The target was a zinc finger DksA/TraR C4-type domain-containing protein from the Parcubacteria group.

Target sequence: MKKETAQQLKKQLEEKKGKIEKELETIAQKDPKFKGDYDTRYPDFGTHQSPDESALEVSAYESTLSIEYALEIRLQEINTALEKIKKGNYGKCEKCGKPIDEKRLMAMPEAKTCAKCQKIK

Starting minibinder: PSKAEKEFKKRIKKIEKKVKKLAKKYGVSKKIVNQFKKALRMAAENYDEIDMSDVVFYLRLKAEKSGKNAKKFYNDLQEDLEEAAYDQAMNQ

Folding the sequences together gives this model.
């Protein structure tokens, strides 16, 4: 990967990191009562359980927790990508070692695997 | 709306049609299908506020946690979803 392309993607990653950090801060401030409990519940993504119609308000609460969990995972992936840029091995698929397509990286600069290896089993 | 936004909305409509077709193919629950459709519509209706890459990431995690059929369903949508995210990123 050319240095110019890696620098462009680094800027993209830093911008997205800042946006996600602001979103996480906003969510935490909206319900500070659960801030501490939040750290202990993150590994349990059980809020994916889809309830019936009567749980619309519960679904909104569960969706908020799911979004925060997803944003934290994405933030971890972004930080890993930034470290790879620093070390000079960014853009290689972690599964097969081949270059990740630049189009995929432009869409998702935190991607760790090529599109083929990313497919969920 | 801009030319880029109109083309993005066309992509989303094509993806929604594919969501319907793939839901039948893999027997995915109506709840998962509706969550995908809602997320896609939100992205199309909020072109300047919602990053499609965030939507794609969220939908991937949803599929990962929703069983084998949802995983297959997402895998067949992955390229189209990422293309829409790429298109948006290149035109903003």

All structures and outcomes here came from a prediction model, not from measurement, and real binding may differ.

## Step 1: Ser53Asp

The first mutation, Ser53Asp in the binder's third helix, was predicted to be damaging. The serine had hydrogen-bonded to target Arg74, whereas aspartate formed salt bridges with both Arg74 and Lys16. But the binder shifted, losing the bridge from its Arg60 to target Glu77 and contacts with target Ile120 and Lys121. Those losses probably outweighed the new charge pairs, and the starting design remained the baseline.

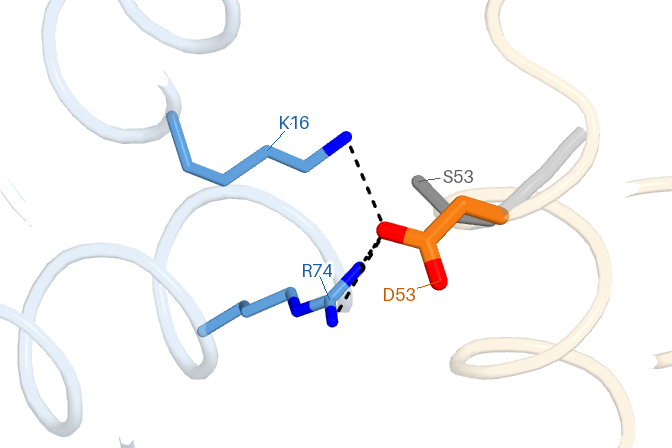
Ser53Asp with target Lys16 and Arg74, the old binder laid onto the new pose, with the old side chain gray, the new one orange and target residues blue. Dashes in these pictures mark polar contacts in a single prediction; only those that persist from model to model count as bonds in the text.

## Step 2: Lys65Ser

Lys65Ser, further along helix 3, was predicted to be tolerated. Neither the long, charged lysine nor the short serine held a steady contact with the target, so there was apparently little to gain or lose. The baseline stood.

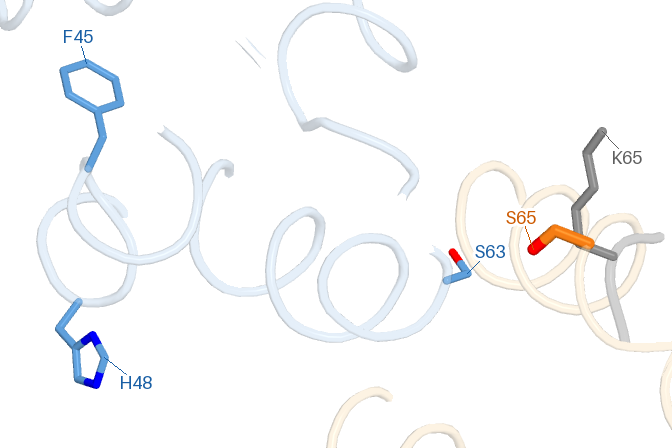
Lys65Ser with target Phe45, His48 and Ser63.

## Step 3: Asp87Asn

With Asp87Asn in helix 4, the design was about as likely to bind, by the model. The mutation removed a negative charge and the pose moved, but neither residue engaged the target consistently. It was not kept.

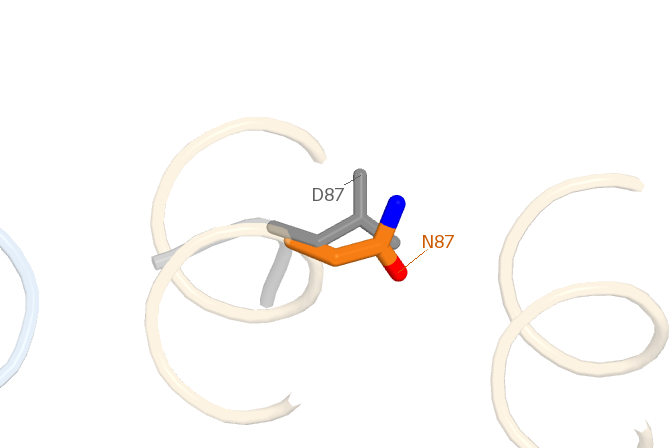
Asp87Asn, with no target residue near enough to draw.

## Step 4: Val56Leu

Val56Leu in helix 3 was predicted to be neutral. Valine had only grazed target Met108, and the longer leucine settled against it. Meanwhile, binder Glu82 traded its packing against Met108 for packing against target Arg104, so gain and loss may have cancelled. Valine stayed.

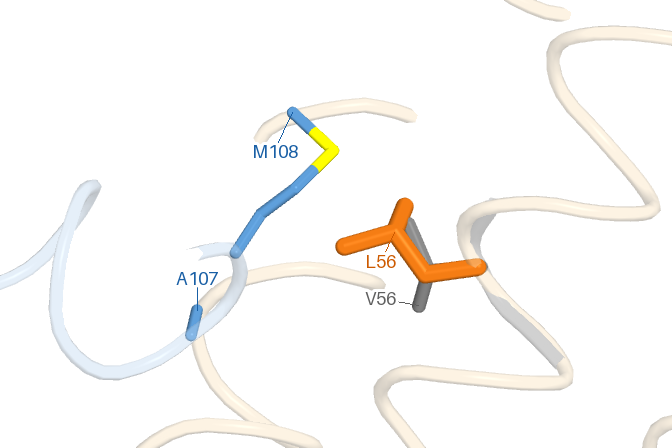
Val56Leu with target Ala107 and Met108, the old binder laid onto the new pose.

## Step 5: Lys31Thr

In helix 2, Lys31Thr left the design no more or less likely to bind, by the model. The lysine had no lasting partner on the target, and the smaller, uncharged threonine found none either. The baseline was unchanged.

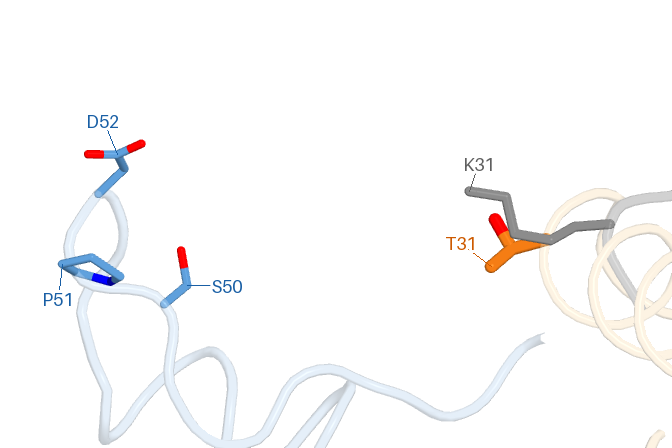
Lys31Thr with target Ser50, Pro51 and Asp52.

## Step 6: Glu49Gln

The loop mutation Glu49Gln was predicted to be tolerated. Glutamate had made no stable contact, while glutamine brushed target Arg41, and binder Met42 came to rest on target Pro43. These additions seemed too marginal to matter, and the mutation was left behind.

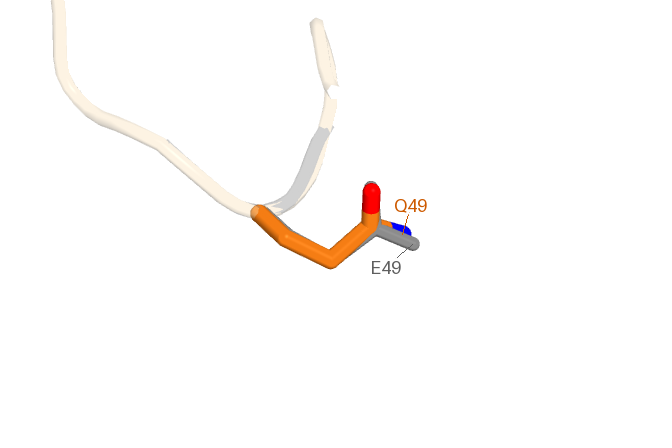
Glu49Gln, the old binder laid onto the new pose, with no target residue in drawing range.

## Step 7: Gly27Lys/Asn75Asp

Gly27Lys/Asn75Asp, in a loop and helix 4 respectively, was predicted to be neutral. Position 27 had no steady target contact in either form. Asn75 had lain against target Lys119 and Ile120 and hydrogen-bonded to the Ile120 backbone. Aspartate, which lacks the amide's hydrogen-bond donor, kept only the Lys119 contact.

In the shifted pose, binder Glu64 and Lys71 also let go of Ile120. New contacts, including binder Leu61 against target Leu65, may have compensated. Neither mutation was kept.

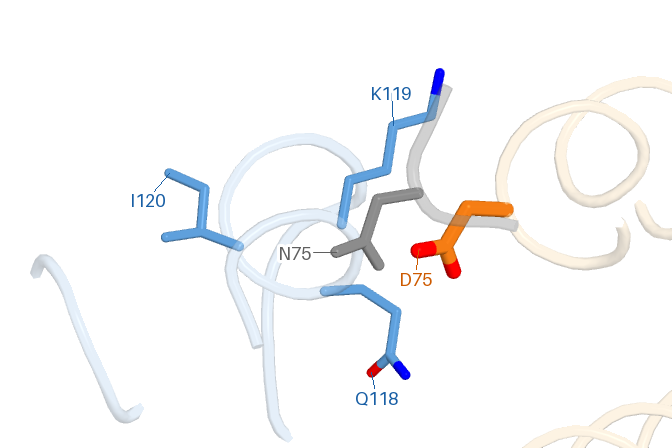
Asn75Asp with target Gln118, Lys119 and Ile120.

## Step 8: Lys62Gln

By the model, Lys62Gln in helix 3 made binding about as likely as before. Unlike the lysine, glutamine sat steadily against target Leu65, but binder Asn75 lost its packing against target Ile120. This looked like an even exchange, and the baseline held.

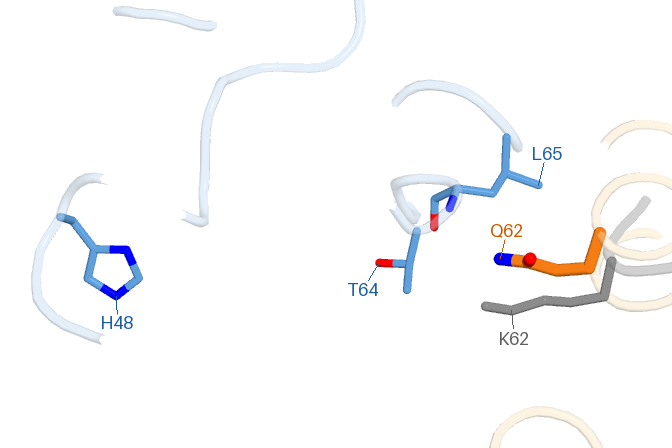
Lys62Gln with target His48, Thr64 and Leu65.

## Step 9: Lys31Ile

Lys31Ile, back in helix 2, was predicted to be tolerated. Where lysine had lacked a partner, isoleucine made glancing contact with target Tyr61, while binder Lys71 lost its hydrogen bond to the backbone of target Lys121. A hydrophobic residue did no better here than polar threonine had, and lysine remained.

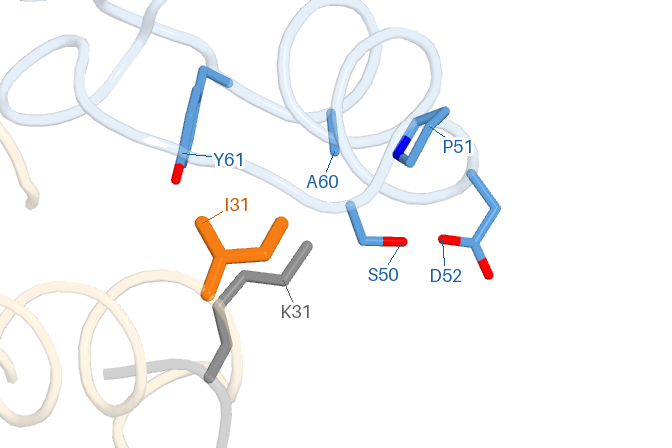
Lys31Ile with target Ser50, Pro51, Asp52, Ala60 and Tyr61.

## Step 10: Gln78Met

Gln78Met in helix 4 was predicted to be advantageous and became the baseline. Glutamine had hydrogen-bonded to the backbone of target Ala115 and leaned on Gln118. Methionine gave up the hydrogen bond and nestled against both residues. Elsewhere, binder Glu82 gained packing against target Arg104, and binder Lys71 lost its bond to the backbone of target Lys121.

This patch appeared to suit a flexible, nonpolar side chain, perhaps because a partly buried amide must shed water at a cost that its hydrogen bond does not always repay.

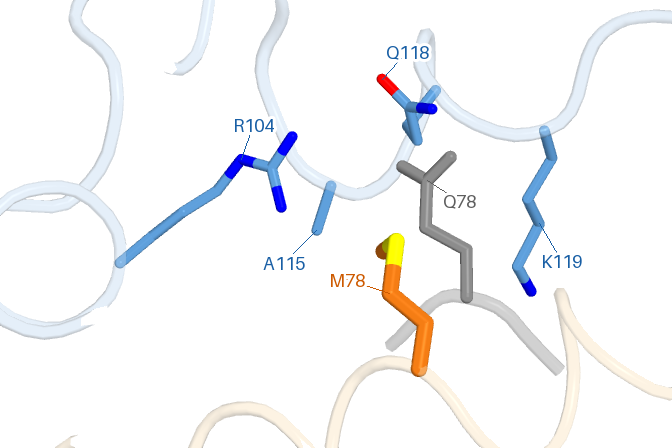
Gln78Met with target Arg104, Ala115, Gln118 and Lys119.

## Step 11: Ser66Pro

Ser66Pro in helix 3 made the design far less likely to bind, by the model. Serine had made no regular contact, and proline reached target Ile120. The pose changed, however: binder Tyr47 and Tyr58 met target Ile67, while binder Met78 came away from target Ala115 and Gln118. Proline cannot donate a helical backbone hydrogen bond, so it may have distorted the helix and displaced the binding face. It was discarded.

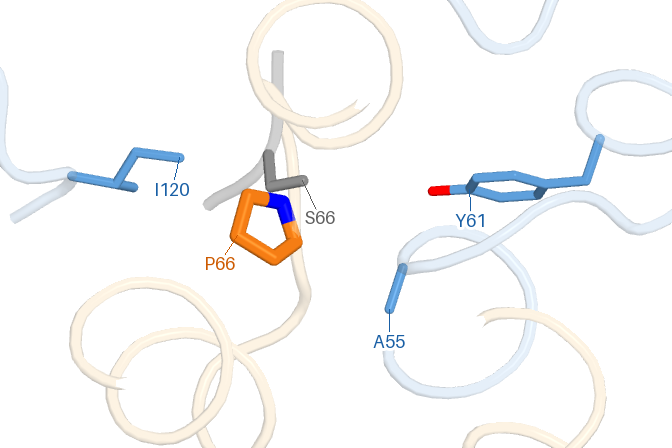
Ser66Pro with target Ala55, Tyr61 and Ile120.

## Step 12: Lys38Arg/Phe57Val

With Lys38Arg/Phe57Val, in helices 2 and 3, the design was more likely to bind, by the model, and both mutations entered the baseline. Position 38 had no steady target contact before or after. Phe57 had spread across target Ile73, Arg74, Glu77 and Met108, whereas valine fitted against Ala70 and Arg74.

Its neighbors gained packing: binder Ser53 with target Met108, binder Asp54 with target Leu71, and binder Tyr58 with target Ser66. Removing the bulky ring may have let helix 3 seat more closely, although neither mutation was tested alone, so neither could take the credit.

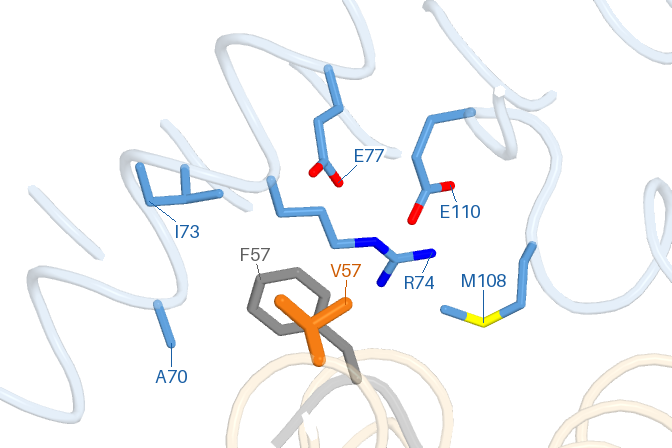
Phe57Val with target Ala70, Ile73, Arg74, Glu77, Met108 and Glu110.

## Step 13: Ile50Val

Ile50Val, in a binder loop, was predicted to be damaging and was dropped. Neither residue held onto the target, and the variant even gained a salt bridge from binder Lys31 to target Glu62. The contacts did not explain this result.

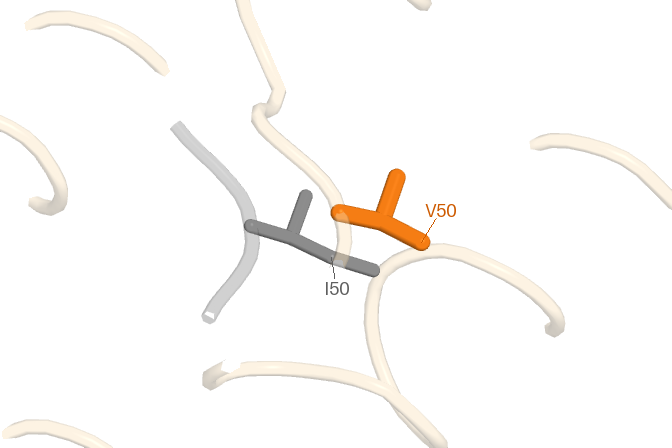
Ile50Val, with no target residue close enough to show.

## Step 14: Glu64Phe/Asn75Met

Glu64Phe/Asn75Met, spanning helices 3 and 4, was predicted to be severely damaging. Both original residues had rested against target Ile120, with Asn75 also bonding to its backbone and contacting target Lys119. The model could not place the variant reliably, so there were no new contacts to interpret. Larger hydrophobic side chains may have crowded this region, but their effects could not be separated. The baseline stayed as it was.

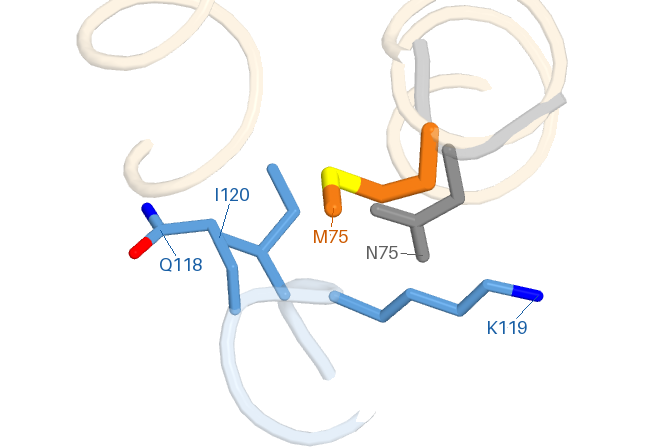
Asn75Met with target Gln118, Lys119 and Ile120, the variant laid onto the earlier design's pose.

## Step 15: Ser53Gly

Ser53Gly in helix 3 was predicted to be advantageous and was carried forward. Serine had hydrogen-bonded to target Arg74 and lain against Met108, while glycine only skimmed them. Binder Asp51 now formed a salt bridge with Arg74 and lost the one with target Lys19, and binder Asp54 lost its bridge to target Lys16.

Glycine usually costs a helix some stability, but here it may have made room for a better arrangement around Arg74. That reading also fitted the setback with the larger aspartate in step 1.

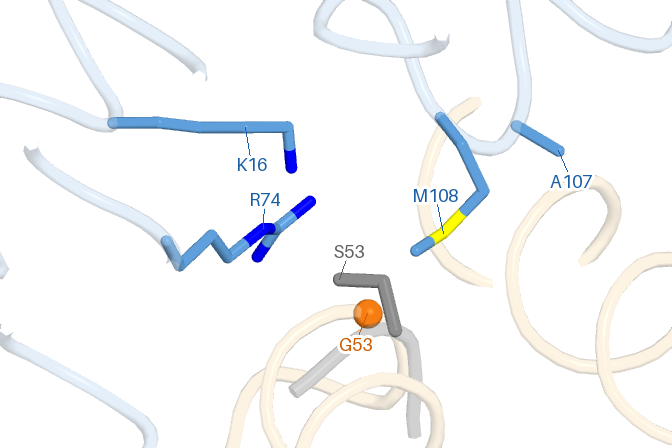
Ser53Gly with target Lys16, Arg74, Ala107 and Met108.

## Step 16: Gly53Trp/Tyr74Trp

By the model, Gly53Trp/Tyr74Trp, in binder helices 3 and 4, left the design much less likely to bind. Trp53 pressed against target Met108, which glycine had scarcely reached, and Trp74 kept the tyrosine's contact with target Ile120. The binder moved, separating its Asp51 from target Lys16, its Val56 from target Met108 and its Tyr58 from target Ala70. Crowding at position 53 would agree with the earlier steps, though Trp74 could also have contributed. Both were set aside.

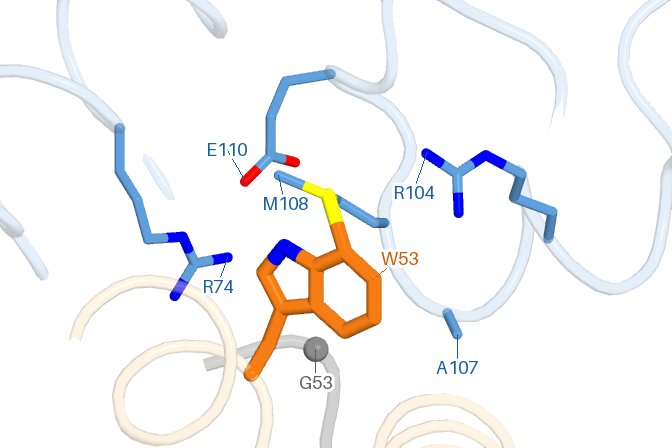
Gly53Trp with target Arg74, Arg104, Ala107, Met108 and Glu110.

## Step 17: Tyr86Asp

Tyr86Asp in helix 4 was predicted to be highly damaging. Tyrosine had covered target Lys103, Met106 and Ala107, and with aspartate the model found no trustworthy arrangement of the complex. A short, charged side chain presumably could not replace a broad ring on this largely nonpolar surface, even with a lysine nearby. Tyrosine was retained.

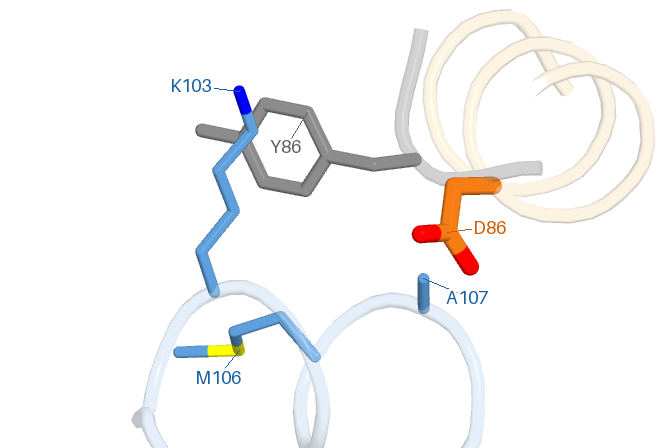
Tyr86Asp with target Lys103, Met106 and Ala107.

## Step 18: Lys31Leu/Lys62Tyr

Lys31Leu/Lys62Tyr, in helices 2 and 3, was predicted to be tolerated, without displacing the baseline. Position 31 exchanged a faint contact with target Glu62 for equally faint ones with target Glu53 and Glu57. Tyrosine at binder position 62 met target Leu65, as the baseline's lysine did by now. Binder Asp51 gained a backbone hydrogen bond to target Tyr42 and binder Tyr58 reached Leu65, but binder Val57 left target Ala70, suggesting little net gain.

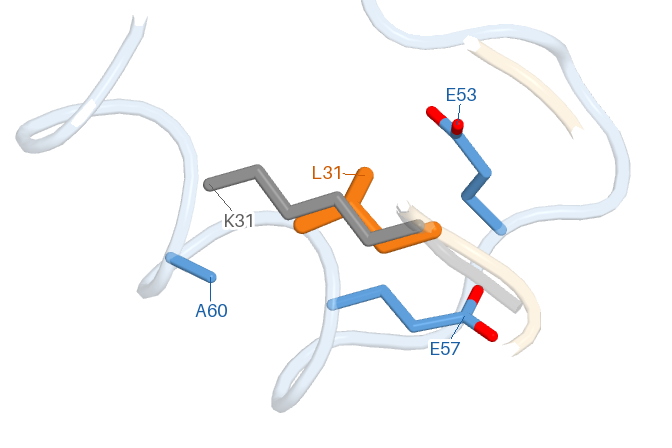
Lys31Leu with target Glu53, Glu57 and Ala60, the old binder laid onto the new pose.

## The final design

The best design was the baseline from step 15, carrying Lys38Arg/Ser53Gly/Phe57Val/Gln78Met. By the model, it was far more likely to bind than the starting design, and its interface was predicted with confidence.

Final sequence: PSKAEKEFKKRIKKIEKKVKKLAKKYGVSKKIVNQFKRALRMAAENYDEIDMGDVVVYLRLKAEKSGKNAKKFYNDLMEDLEEAAYDQAMNQ

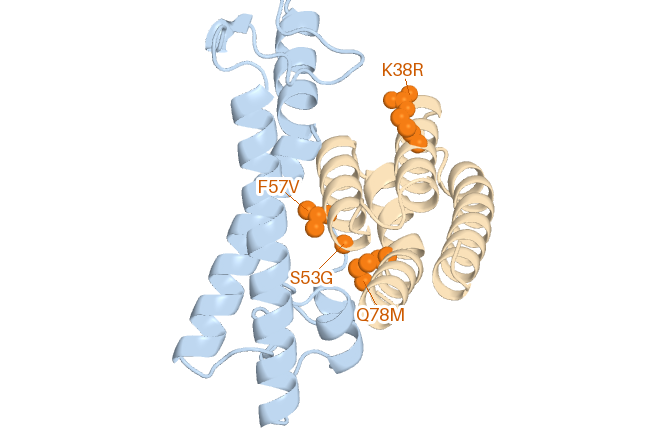
The whole final complex, with the target pale blue, the binder pale orange and the side chains that differ from the start as orange spheres.

## What the predictions favored

Along helix 3 and the adjoining loop, the predictions favored hydrophobic packing flanked by complementary charges. Binder Val57, Tyr58 and Leu61 gathered around target Ala70, and binder Val56 met target Met108. Binder Asp51 and Asp54 paired with target Arg74, Asp51 also with target Lys16, and binder Arg60 with target Glu77. Glycine was the best residue tried at position 53, and compact valine at 57 was favored in combination with Lys38Arg.

Along helix 4, they favored flexible, nonpolar methionine at 78 against target Ala115 and Gln118, and aromatic tyrosine at 86 over target Lys103, Met106 and Ala107, with binder Met90 alongside. Acidic residues at binder positions 82 and 83 matched target Arg104 and Lys103. Binder Glu64, Lys71, Tyr74 and Asn75 surrounded target Ile120, with Lys71 and Asn75 hydrogen-bonding to the target backbone.

The substitutions tried at binder positions 31, 62, 65 and 87 made little predicted difference. The predictions argued against aspartate at 53 or 86, proline at 66, valine at 50, paired tryptophans at 53 and 74, and large hydrophobic residues at 64 and 75 together. Above all, they favored side chains that let both helices stay seated over those that added a local contact while dislodging others.